# Minibinder design review: a Bacillaceae Cro/C1-type HTH protein

The target is a Cro/C1-type HTH DNA-binding domain-containing protein from Bacillaceae, possibly just one domain of it.

Target sequence: MRTRTYRLSIDKHLKKSSMSQNELARRLSMTSGNLSVLKSRDTVSLKVIARLMDIFELNSMEELFEEIEIK

Starting binder: SEEEVVITEDDLKNPPKLKNRLKEIAKKLKKNKKVTFAVKVGGETIKMSLELDGDDDEDEILEMIEKIFRELFPPDFKFLKENA

All structures and binding effects here are computed by a model, not measured.

## The binder's third helix and third strand

Step 1 substitutes L72→V in the binder's third helix and is predicted to be deleterious. Leucine packs against target Y6, M61, E62 and F65 and has a backbone hydrogen bond to Y6. Valine loses that bond and the E62 contact, and binder M64 slips off target I49. A shorter, β-branched side chain probably suits this helical site less well. The starting design remains the current lead.

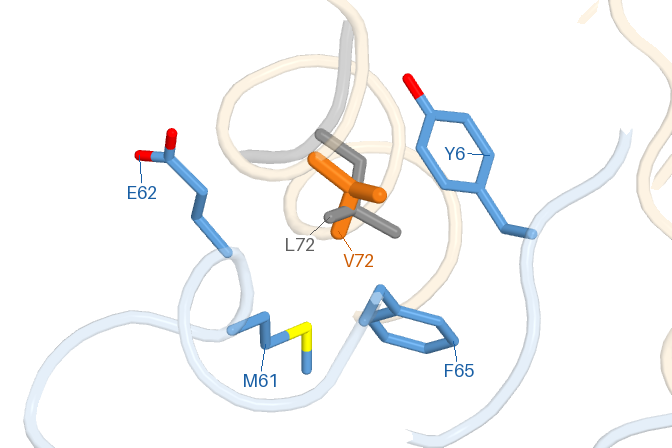
L72→V beside target Y6, M61, E62 and F65, with the old side chain gray, the new one orange and target residues blue. Throughout, dashed lines are the polar contacts of just the one model drawn; the text follows the consensus of the predictions, so the two can differ.

In step 2, L52→M is predicted to be neutral. This binder loop residue only grazes target L46 as leucine and has no lasting target contact as methionine, so little seems to be at stake. L52 stays.

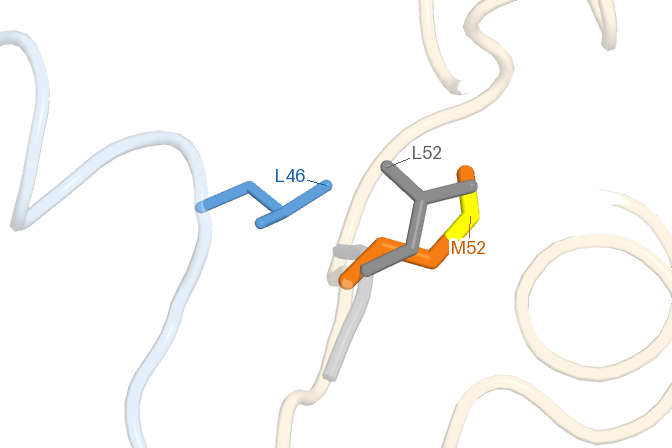
L52→M near target L46.

Step 3, E51→Q, is expected to hurt. From the binder's third strand, glutamate forms a salt bridge with target R41, packs on T43 and S45, and pairs its backbone with V44 and L46. Glutamine keeps the pairing and hydrogen-bonds to T43, but gives up the salt bridge and the packing. The M64–I49 contact and L72's bond to target Y6 also go. As the two side chains are similar in size, the missing charge is the likeliest cause, and E51 is retained.

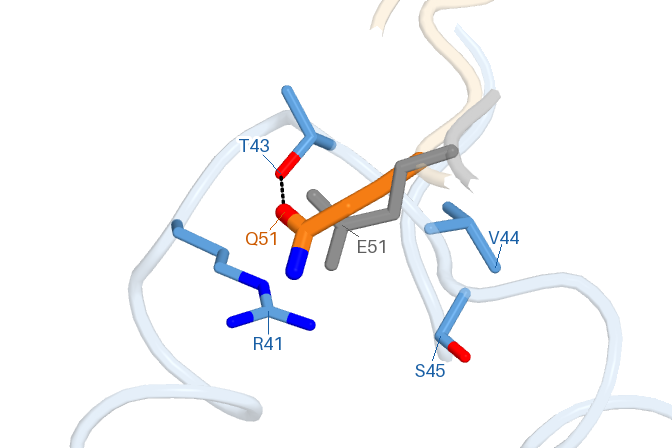
E51→Q with target R41, T43, V44 and S45.

With E71→I in step 4, the binder is much less likely to bind, by the model. Glutamate, in the third helix, lies against target M61 and hydrogen-bonds to its backbone. The variant cannot be placed reliably, so its contacts are unknown, but isoleucine has no polar group to make that bond. The current lead stands.

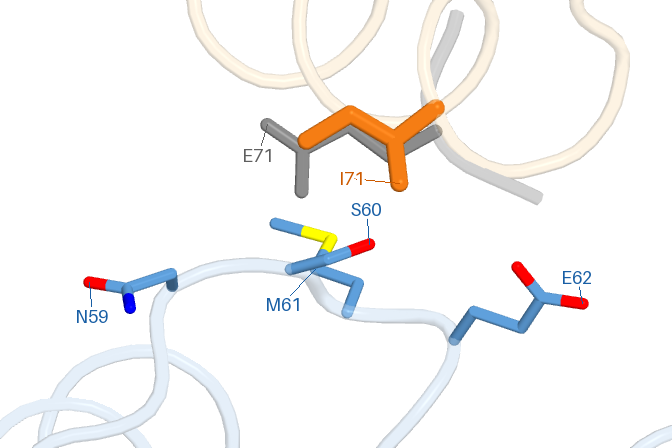
E71→I laid onto the earlier design's pose, with target N59, S60, M61 and E62.

L72→P, in step 5, is predicted to be strongly deleterious and is dropped. The model finds no convincing arrangement for the complex. Proline lacks a backbone NH and tends to bend helices, so it plausibly disturbs the helix as well as removing leucine's packing on target Y6, M61, E62 and F65.

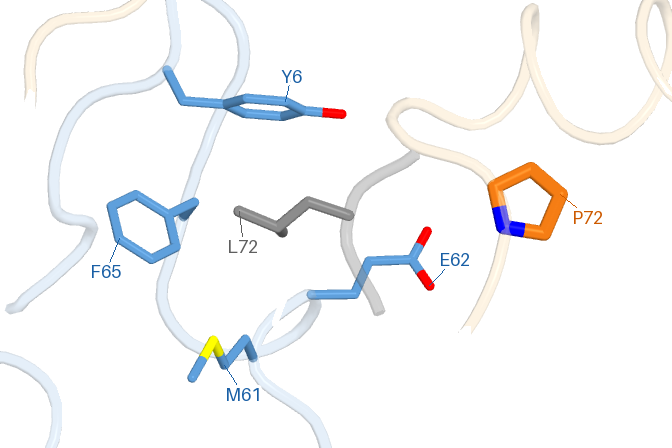
L72→P superimposed on the earlier design's pose, beside target Y6, M61, E62 and F65.

Step 6 makes P74→L, which is predicted to be beneficial and becomes the current lead. Neither residue has a steady contact with the target, so the effect appears indirect: removing a proline may let this end of the third helix settle differently. Binder D76 gains a hydrogen bond to target Y6, though it also nears the like-charged E67. Meanwhile binder L72 loses its bond to Y6 and its contact with target M61, and binder M64 leaves target I49. Those contacts are evidently not essential, which argues against blaming their loss for steps 1 and 3.

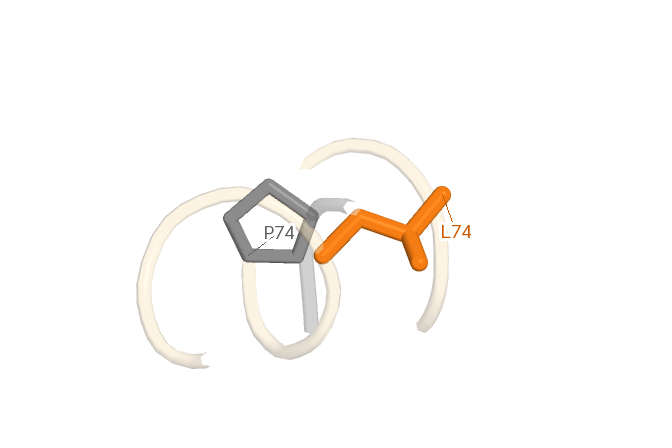
P74→L, with no target residue close enough to be drawn.

## Around target L46 and the N-terminal strand

The binder carrying L50→K, in step 7, is predicted to bind far more weakly. Leucine on the third strand packs against target L46, as do binder L29 and M64. No dependable complex emerges with lysine, presumably because a charge is costly in this hydrophobic cluster. L50 is kept.

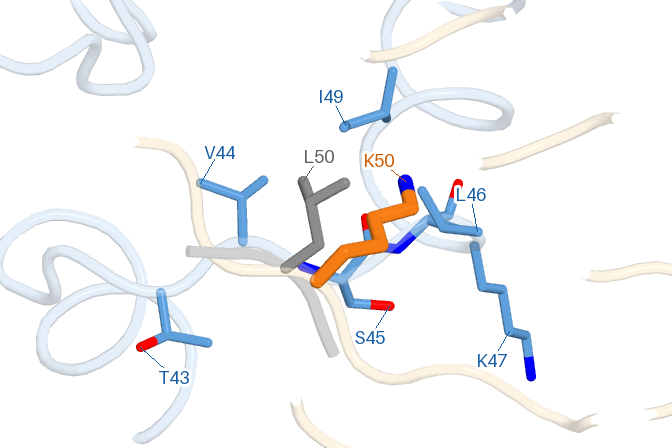
L50→K laid onto the earlier design's pose, with target T43, V44, S45, L46, K47 and I49.

In step 8, K47→Q is neither superior nor inferior by the score, and is not adopted. Binder K47 packs on target T3 and makes backbone hydrogen bonds with R4 and T5. Glutamine preserves the bonds and trades T3 for target I70. The main chain seems to do the work here.

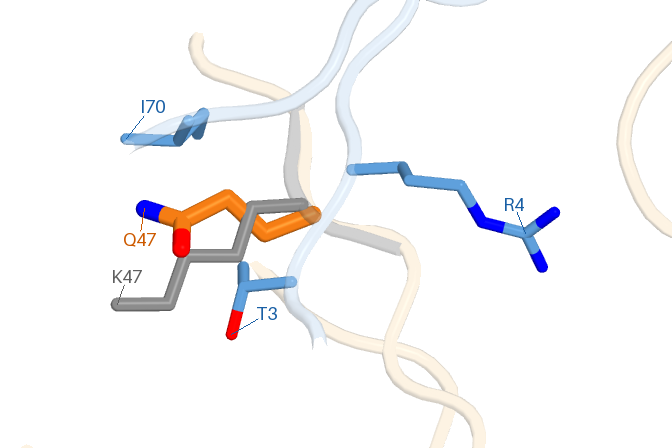
K47→Q with target T3, R4 and I70.

Step 9 tries L72→I, which is inferior by the score. Isoleucine keeps leucine's contacts with target Y6, E62 and F65 and adds M61, while binder M48 picks up Y6. These contacts do not explain the decline. Isoleucine does share β-branching with valine, and both favor helices less than leucine, so poor support for the helix could link all the substitutions tried here, proline included. L72 stays.

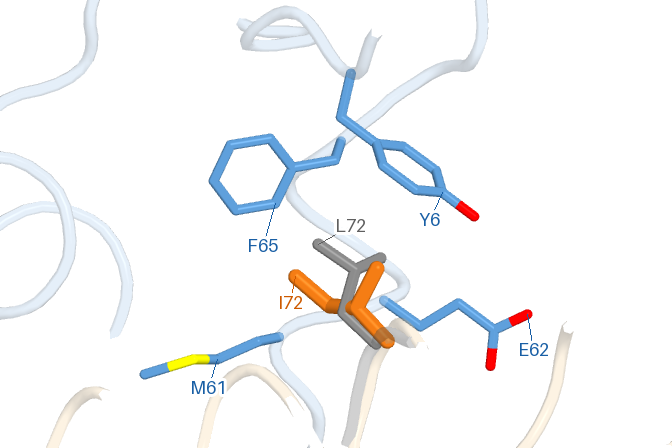
L72→I among target Y6, M61, E62 and F65.

T45→V, in step 10, is expected neither to help nor to hurt. Binder T45 pairs its backbone with target R2 and R4 and packs on T3. Valine, similar in shape and also comfortable in a strand, does the same and reaches target M1, while binder M64 regains target I49. The extra packing brings no clear predicted benefit, and the current lead is unchanged.

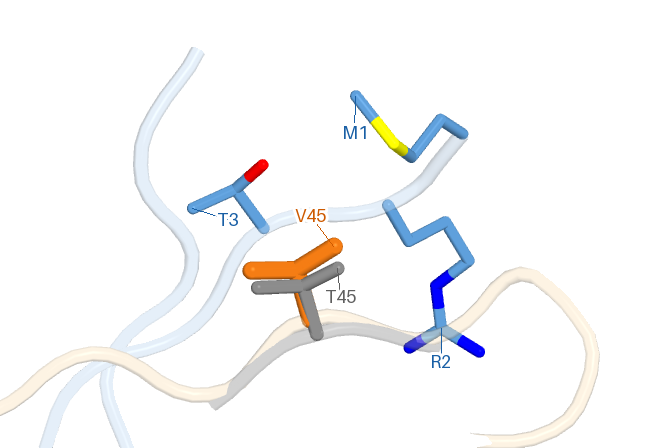
T45→V alongside target M1, R2 and T3.

Step 11, I46→W, is also predicted to be neutral. Binder I46 rests on target R4 and Y6, and tryptophan covers both and extends to E67. The site apparently has room for a large ring without rewarding it, so isoleucine remains.

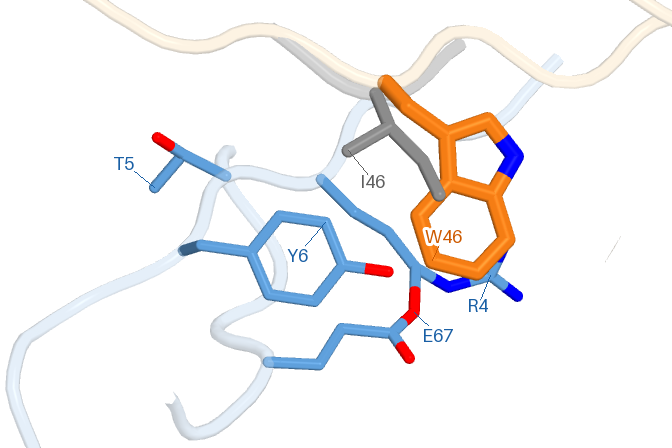
I46→W with target R4, T5, Y6 and E67.

## The surface near target E67 and M61

With D76→R in step 12, the binder is predicted to bind more tightly. Aspartate hydrogen-bonds to target Y6 but sits near the negative E67. Arginine gives up that bond, packs against E67 and forms a salt bridge with it. Binder K47 also gains backbone pairing with target Y6. Turning repulsion into attraction probably outweighs the costs: R76 lies near the positive target R4, and binder E44 loses its salt bridge to that residue. This variant, carrying both L74 and R76, is now the current lead.

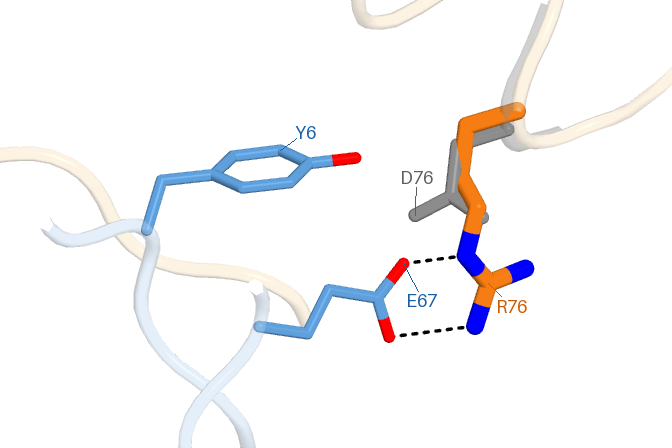
D76→R beside target Y6 and E67.

Step 13 makes K67→R, with little predicted effect. Both side chains are long and positive, and both pack on target M61 from the binder's third helix. Arginine adds no new interaction, and lysine is retained.

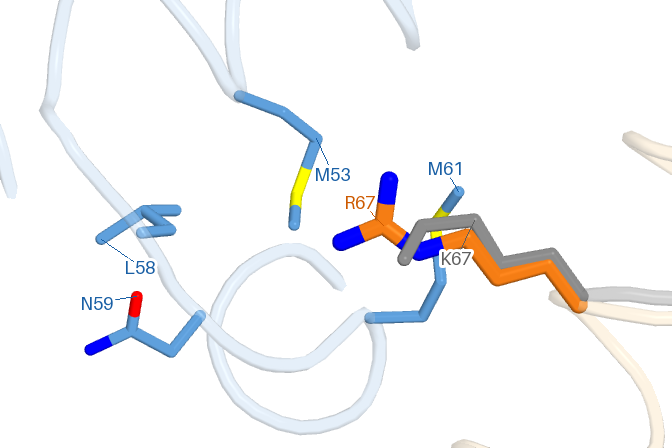
K67→R with target M53, L58, N59 and M61.

E71→L, in step 14, is expected to hurt. Leucine still packs on target M61 but cannot make glutamate's hydrogen bond to its backbone. Nearby packing shifts, with binder M64 moving from target M61 to I49 and binder L72 regaining M61. The salt bridge from binder E44 to target R4 returns too, without rescuing the result. Both hydrophobic replacements at position 71 fare worse, which points to the hydrogen bond, and isoleucine's larger penalty may reflect its β-branching. E71 stays.

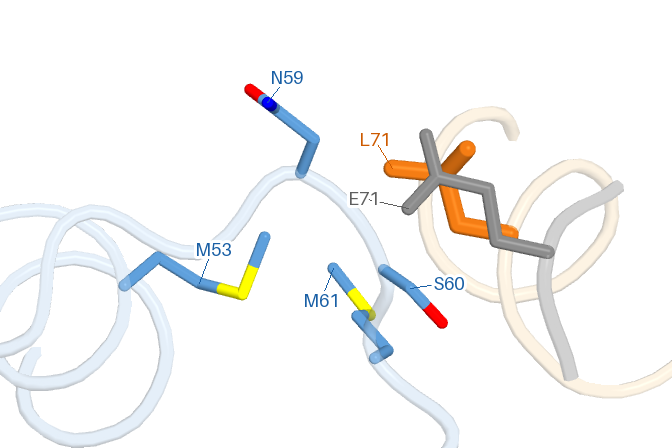
E71→L near target M53, N59, S60 and M61.

## Strand pairing along target R2 to Y6

After K47→E in step 15, the binder is about as likely to bind as the current lead, by the model. Glutamate keeps the packing on target T3 and the backbone bonds with R4 and T5, but not the pairing with Y6. Binder T45 loses its bond with target R2, and binder R76 its packing on target E67. With positive, neutral and negative residues all tolerated, charge seems unimportant here. K47 remains.

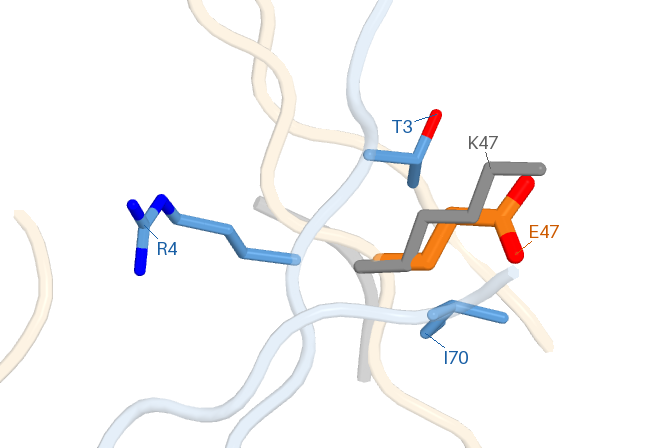
K47→E with target T3, R4 and I70.

Step 16 applies T45→V to the current lead, which now has R76, and it is again predicted to be neutral. Valine reproduces threonine's backbone pairing with target R2 and R4 and its packing on T3, this time without reaching M1. The hydroxyl appears dispensable, and the substitution is not carried forward.

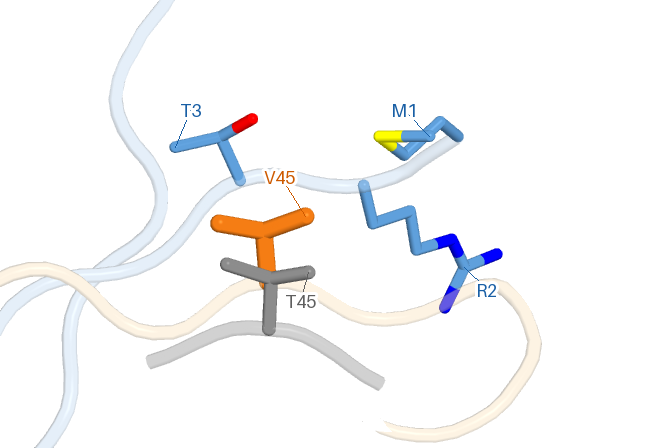
T45→V next to target M1, R2 and T3.

## The interface as a whole

The best design is the one from step 12, combining P74→L + D76→R. It is far superior to the start by the score, and the model is confident in its interface.

Final binder: SEEEVVITEDDLKNPPKLKNRLKEIAKKLKKNKKVTFAVKVGGETIKMSLELDGDDDEDEILEMIEKIFRELFLPRFKFLKENA

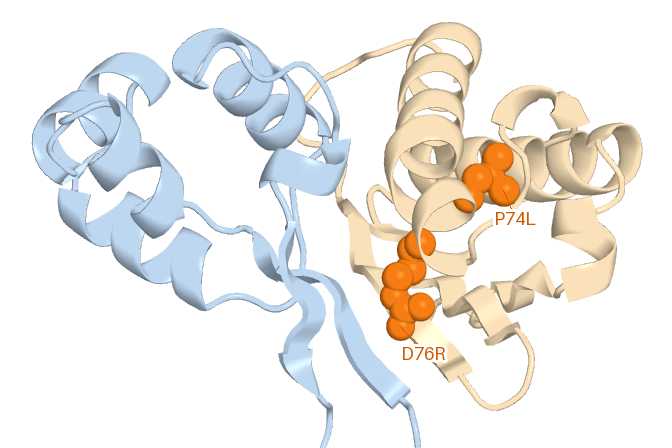
The whole final complex, with the target pale blue, the binder pale orange and side chains that differ from the start as orange spheres.

The predictions favor a binder strand that pairs with two stretches of target backbone: R2 to Y6 through binder positions 45 and 47, and V44 and L46 through positions 49 and 51. Side chains at 45 to 47 tolerate the changes tried, as do loop position 52 and helix position 67, but none of those changes offers a clear predicted gain.

The hydrophobic contacts look more demanding. Target L46 is covered by binder L29, L50 and M64, and the model favors keeping charge out of position 50. Target Y6 and F65 are best met by leucine at 72, with binder F73 and M48 alongside. Avoid proline and β-branched residues at 72. Leucine is also preferred to proline at 74, even without a steady target contact.

Around this packing, the predictions favor well-matched polar groups: glutamate at 51 for target R41, glutamate at 71 for the backbone of target M61, and arginine at 76 for target E67. Avoid neutralizing position 51, making 71 hydrophobic, or placing an acidic side chain at 76.